Designing a nanobody against a bacterial cAMP-binding domain

The target is a bacterial cAMP-binding domain of the kind found in CRP and in regulatory subunits of cAMP-dependent protein kinases.

Target sequence: MNTFFLANTQLFRGIREDEIAELLLCLGAYERKFQKGDVVFRAGSPVDEFGLVASGSVNIVVNLYWGNSIIFGHVGKGEVFAENYAVIPGKELLCDVIACEDTHIIFLNVKHVLTTCRKGCTYHNRILQNMLRISAQKNLNMSSRMIHTASKSLRERLLSYFSEQALEHGSAHFTIPFNRQQLADYLAVNRSAMSKELSKMQAEGLITYRKNEFILKEVVHDE

Starting nanobody, numbered sequentially rather than by an antibody scheme: EVQLVESGGGLVQAGDSLRLSCTASGRTSGANFFAWFRQAPGKEREFVSVISRKSGIADYADSVRGRFSISADSAKNTVYLQMNSLKPEDTAVYYCAVLDPRRLTGFRRPEGYDHWGQGTQVTVSS

Every structure and binding outcome here is a computed prediction, and none comes from an experiment.

1. What does L104A/F107E do to the starting design, our first template? In the binder's CDR3 loop, L104 lies against target M1 and L24 and shares a backbone hydrogen bond with M1, while F107 rests on target L24 and L25. The variant is predicted to bind far more weakly, so the template stays. No reliable bound structure emerges, leaving no new contacts to inspect. Shrinking one hydrophobic side chain and putting a charge in place of another probably leaves a poor match for the target's leucines.

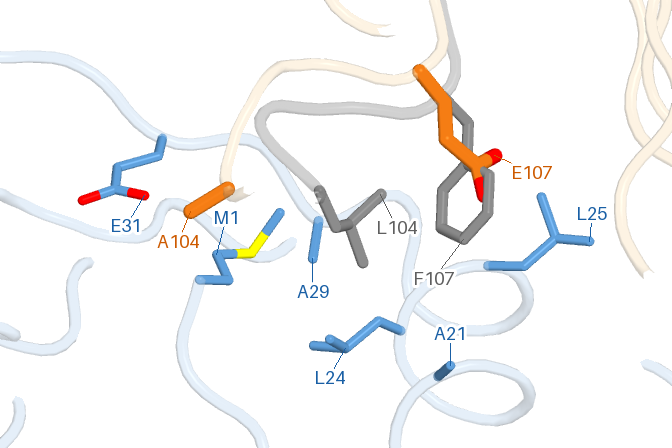
L104A/F107E laid onto the template's pose near target M1, L24 and L25, with old side chains gray, new ones orange and target residues blue. Here and below, any dashes link polar atoms that lie close in one sampled model; the discussion ignores those that don't recur across predictions.

2. How does the conservative pair K54R/L104I fare? K54, in CDR2, leans on target E22, and L104 touches target M1 and L24. Predicted affinity increases, and this variant becomes the template. R54 keeps the E22 contact, forms salt bridges with target D18 and E19, and hydrogen-bonds to the D18 backbone. I104 retains the backbone bond and packing with M1 but trades L24 for target A21. Arginine's broad, positively charged tip plausibly suits this acidic stretch, although the two substitutions arrive together and neither can take sole credit.

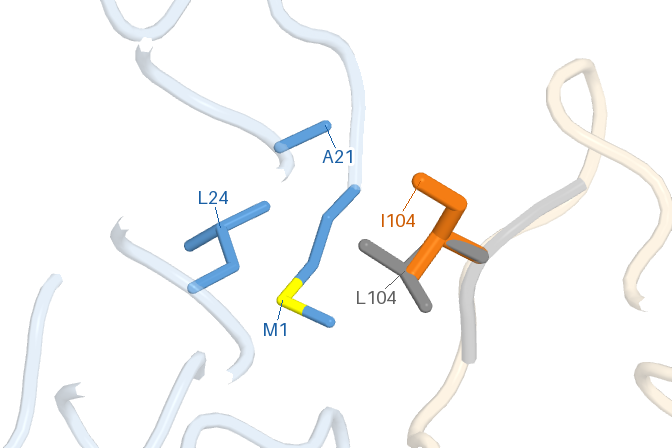
L104I beside target M1, A21 and L24.

3. What should we expect from N32S/G106F? N32, in CDR1, hydrogen-bonds to target E22, while G106, in CDR3, only grazes target M1, A29 and Y30. This variant ranks lower and is set aside. F106 does settle against target A29, Y30, E31 and I106, but S32 has no steady partner. The backbone bonds from binder I104 to target M1 and from binder T105 to target E31 disappear, as does the bond from binder R109 to the E31 backbone. The added packing apparently fails to repay the lost hydrogen bonds.

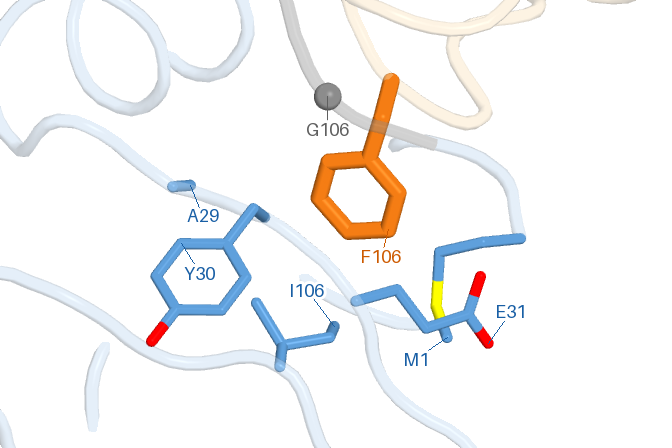
G106F with target A29, Y30, E31 and I106.

4. Which way does T105R/G106N move the prediction? T105 pairs its backbone with that of target E31, and G106 just brushes target M1, A29 and Y30. The substitutions are expected to hurt, and neither is kept. Both new residues make only glancing contact around target M1 and Y30, and the backbone pairing is gone. Binder R109 also loses its bond to E31, and R54 comes away from target E22. Larger side chains here may shift the loop out of alignment with the target's strand.

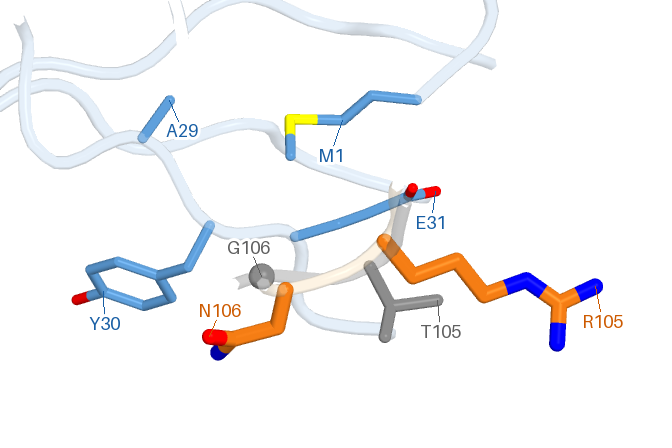
T105R/G106N near target M1, A29, Y30 and E31.

5. What happens with F33I/I104L? F33, in CDR1, sits on A21, E22 and L25 of a target helix, while I104 touches target M1 and A21 and bonds to the M1 backbone. Predicted affinity decreases sharply, and the template is unchanged. The variant cannot be placed on the target with any certainty. Because the starting design docks with leucine at 104, suspicion falls on losing the flat ring of F33, though that substitution is not tested alone.

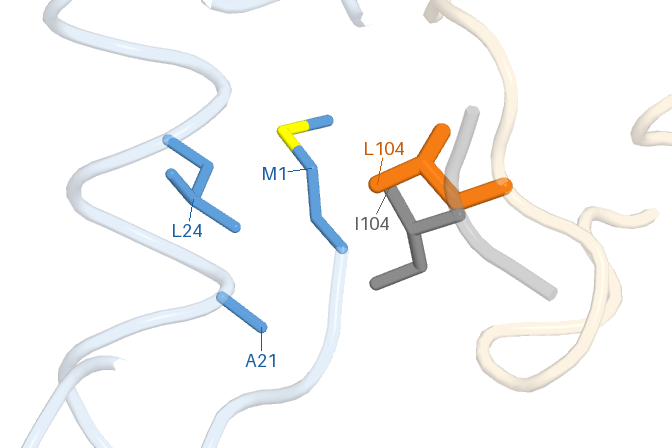
I104L laid onto the template's pose, with target M1, A21 and L24.

6. Where does R54K/I104Y rank? R54 engages target D18, E19 and E22, and I104 has its backbone bond to target M1 and its packing against M1 and A21. The variant ranks below the template and is dropped. K54 holds only the salt bridge to E19, while Y104 contacts M1 and target L24 without the backbone bond. Binder F107 picks up target A21, but T105 and R109 lose their bonds to target E31, and R109 ends up near the similarly charged target K33. The thinner polar network, perhaps with some repulsion, is a likely cause.

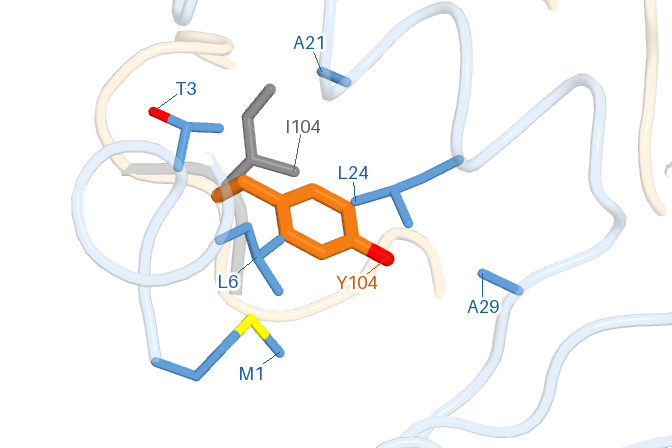
I104Y near target M1, A21 and L24, with the old binder laid onto the new pose.

7. What follows from R54P/I57K, both in CDR2? R54 reaches the target's acidic D18, E19 and E22, and I57 nestles against target L25, C26, C117 and R118. Binding is predicted to be much weaker, so we keep the template. With no trustworthy complex, we can reason only from chemistry. Proline gives up the salt bridges and constrains the loop, while lysine brings a positive charge to a largely nonpolar patch bordered by an arginine. Either could be costly.

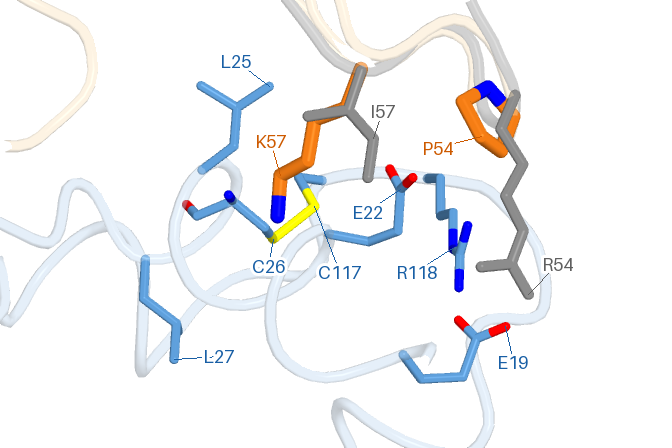
R54P/I57K laid onto the template's pose, with target E19, E22, L25, C26, C117 and R118.

8. How about F33W/I57F, which enlarges two hydrophobic side chains? F33 covers target A21, E22 and L25, and I57 meets the same L25 along with target C26, C117 and R118. This pair ranks far lower and is not carried forward. No dependable binding arrangement is found. One reading is that the space around L25 is already well filled, so extra bulk at either position holds the binder off the helix.

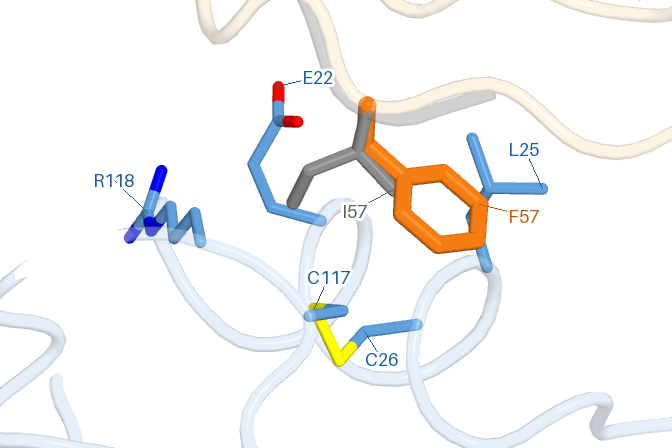
I57F laid onto the template's pose, beside target L25, C26, C117 and R118.

9. What difference does a hydroxyl on each ring make in F33Y/F107Y? F33 contacts target A21, E22 and L25, and F107 lies over target L24 and L25. The variant is predicted to bind far more weakly, and the template stands. Its position on the target is unresolved. A buried hydroxyl needs both room and a hydrogen-bond partner, and the surface around these leucines may offer neither, but we cannot tell which tyrosine matters more.

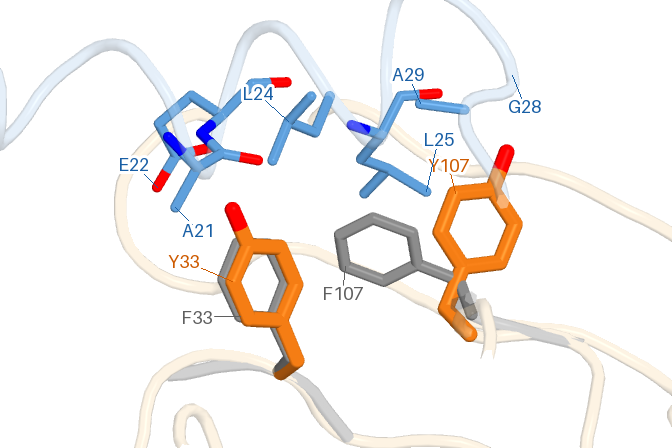
F33Y/F107Y laid onto the template's pose, with target A21, E22, L24 and L25.

10. What comes of exchanging aliphatic residues in I57V/I104L? I57 touches target L25, C26, C117 and R118, while I104 touches target M1 and A21. Predicted affinity falls steeply, and both isoleucines stay in the template. V57 still reaches L25 and C117 but no longer C26 or R118, whereas L104 reproduces the contacts of I104, backbone bond included. Elsewhere, binder R54 leaves target E22, and T105 and R109 lose their bonds to target E31. Small changes of shape may thus spread across the interface, though the contacts only partly explain so large a drop.

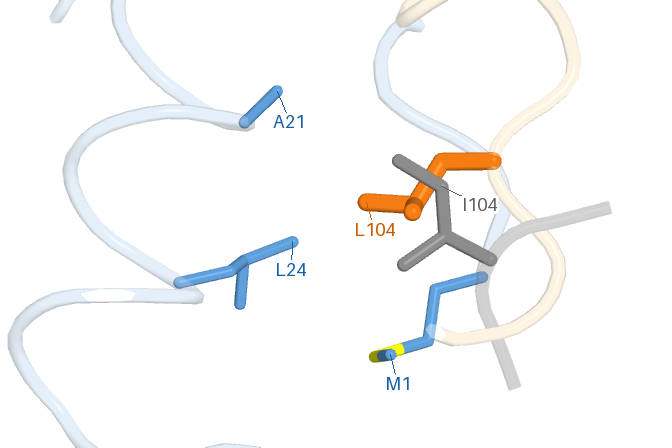
I104L with target M1, A21 and L24.

11. How does F33W/R54H compare? F33 rests on target A21, E22 and L25, and R54 forms salt bridges to target D18 and E19. These substitutions are expected to hurt badly and are discarded. The prediction settles on no clear complex. Histidine is shorter than arginine and mostly neutral, so it would probably give up the salt bridges. Tryptophan at 33 also appears in variant 8, which suggests, without proving, that its ring is too large for this site.

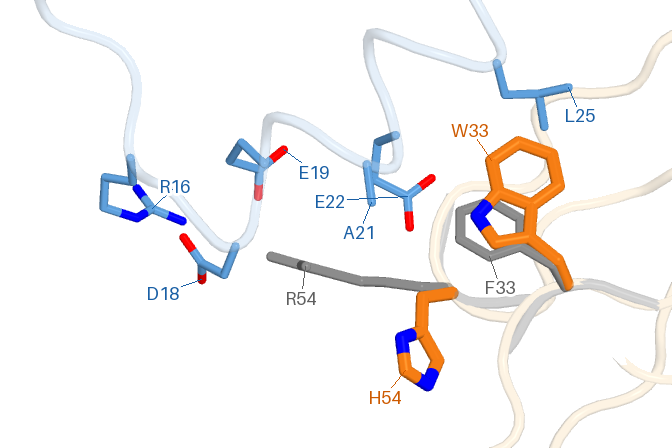
F33W/R54H laid onto the template's pose, near target D18, E19, A21, E22 and L25.

12. What if CDR2 becomes more positive through S55K/D59N? S55 hydrogen-bonds to target E22, while D59 makes only marginal contact with target L25. The variant ranks far below the template, which we retain. Its modelled placement is too uncertain to assign contacts. Lysine might seem a natural partner for a glutamate, but it cannot copy serine's short reach, and it may approach the positive target residues R118 and K119. A contribution from D59N cannot be excluded.

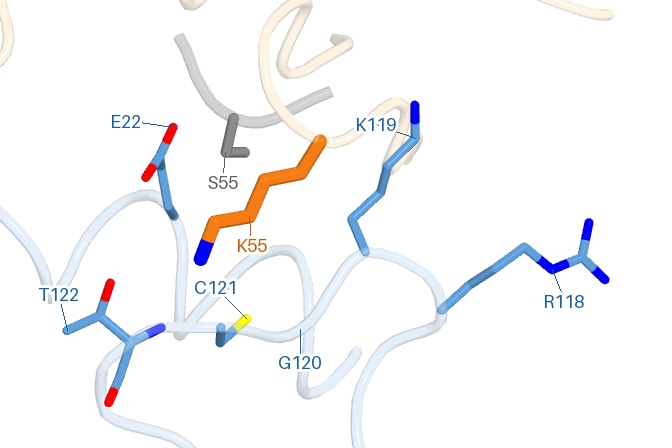
S55K with target E22, R118 and K119.

13. What results when one side chain shrinks and another grows, in S52G/I104W? S52, in CDR2, hydrogen-bonds to target E22, and I104 lies against target M1 and A21 with a backbone bond to M1. This variant is predicted to bind more tightly and becomes the template. G52 scarcely contacts the target, but W104 spreads over target M1, L24, A29, Y30 and I106. The backbone bond to M1 now comes from binder P101, and F107 also reaches M1. Binder S55 gains packing against E22 as R54 loses it. The broad indole probably covers this hydrophobic patch better than smaller side chains do, including the tyrosine of variant 6, although S52G may contribute too.

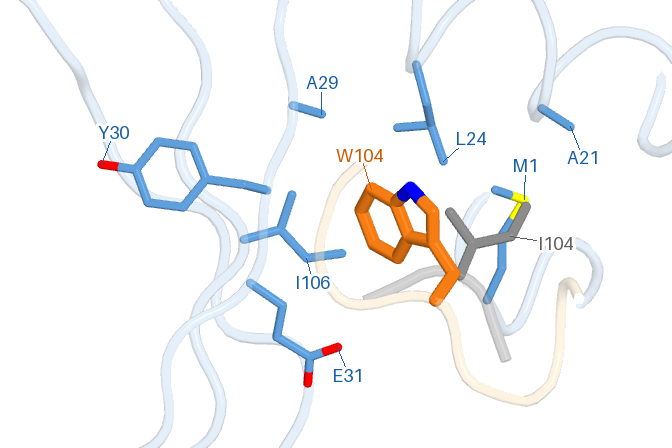
I104W among target M1, L24, A29, Y30 and I106.

14. What is the effect of removing two hydroxyls with S55L/T105A? S55 both touches and hydrogen-bonds to target E22, and T105 has its backbone bond to target E31. Predicted affinity is about the same, so the template is not replaced. A105 preserves the E31 bond, and L55 still lies against E22, which now takes hydrogen bonds from the binder's backbone at positions 54 through 57. The bonds from binder N32 to E22 and from R109 to E31 are lost. Gains and losses seem to cancel, and the backbone bond at 105 evidently does not require threonine.

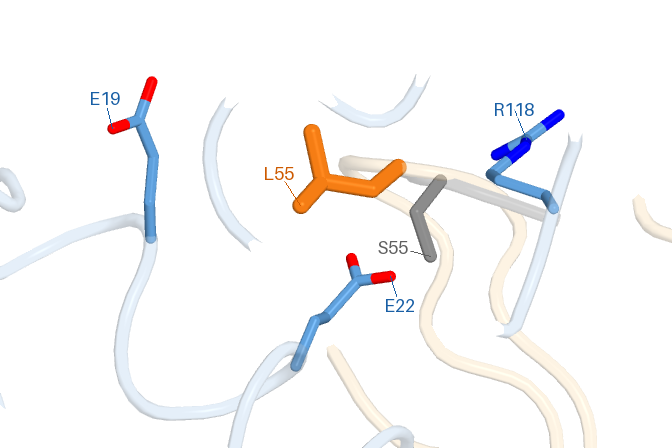
S55L beside target E19, E22 and R118.

15. How does the template respond to F33Y/G106S? F33 sits against target A21, E22 and L25, and G106 skims target A29 and Y30. Predicted affinity decreases greatly, and neither substitution is adopted. No convincing bound structure is available to explain why. Tyrosine at 33 is shared with variant 9, so its hydroxyl is a suspect. Yet variants 3 and 4 also rank lower with G106 replaced, so the loop may need glycine's small size or flexibility.

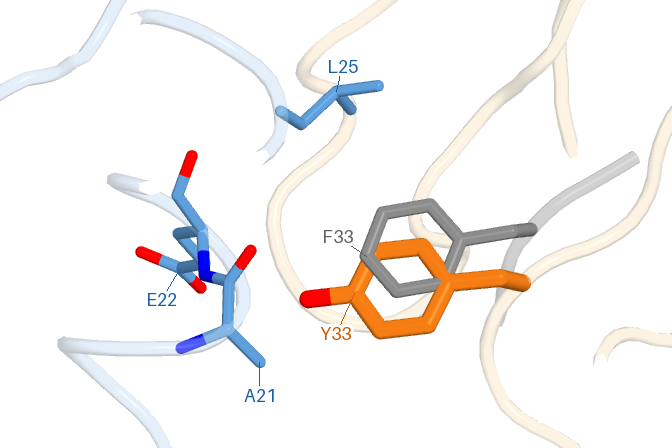
F33Y with target A21, E22 and L25.

The best design overall is variant 13, which carries S52G/K54R/L104W relative to the start. It ranks far higher than the starting nanobody, and its interface is predicted with confidence.

Final sequence: EVQLVESGGGLVQAGDSLRLSCTASGRTSGANFFAWFRQAPGKEREFVSVIGRRSGIADYADSVRGRFSISADSAKNTVYLQMNSLKPEDTAVYYCAVLDPRRWTGFRRPEGYDHWGQGTQVTVSS

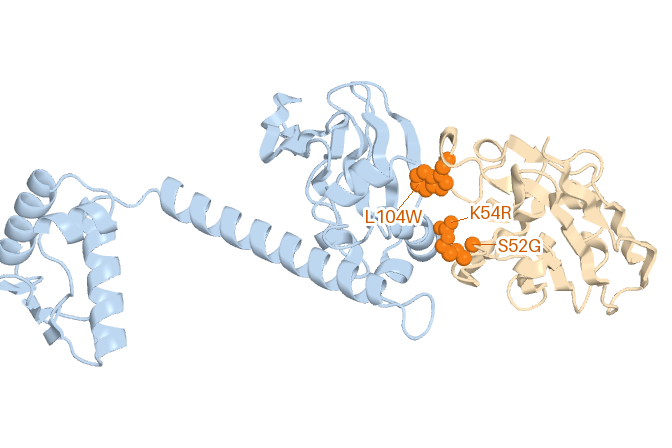
The whole final complex, with the target pale blue, the binder pale orange and the substitutions S52G/K54R/L104W as orange spheres.

What, then, does this target want from a binder? The predictions favor closely fitted hydrophobic side chains around target L24 and L25: phenylalanine at binder positions 33 and 107, isoleucine at 57, and tryptophan at 104, reaching from target M1 to Y30 and I106. Around that core they favor hydrogen bonds to target E22, supplied here by binder N32 and S55, and to the target's backbone, from binder P101 to M1 and from T105 and R109 to E31. Arginine at 54, near the target's acidic stretch, is present in both improved designs, though its salt bridges are not among the final model's main contacts. Position 52 can be glycine, and positions 55 and 105 tolerate leucine and alanine together.

The predictions argue against reshaping F33 or I57, bringing charges or hydroxyls into the hydrophobic core, replacing G106, and disturbing the backbone pairing of CDR3 with target E31. Since every variant changes two residues at once, these preferences are inferences, and they are firmest where several variants agree, as they do for keeping phenylalanine at 33.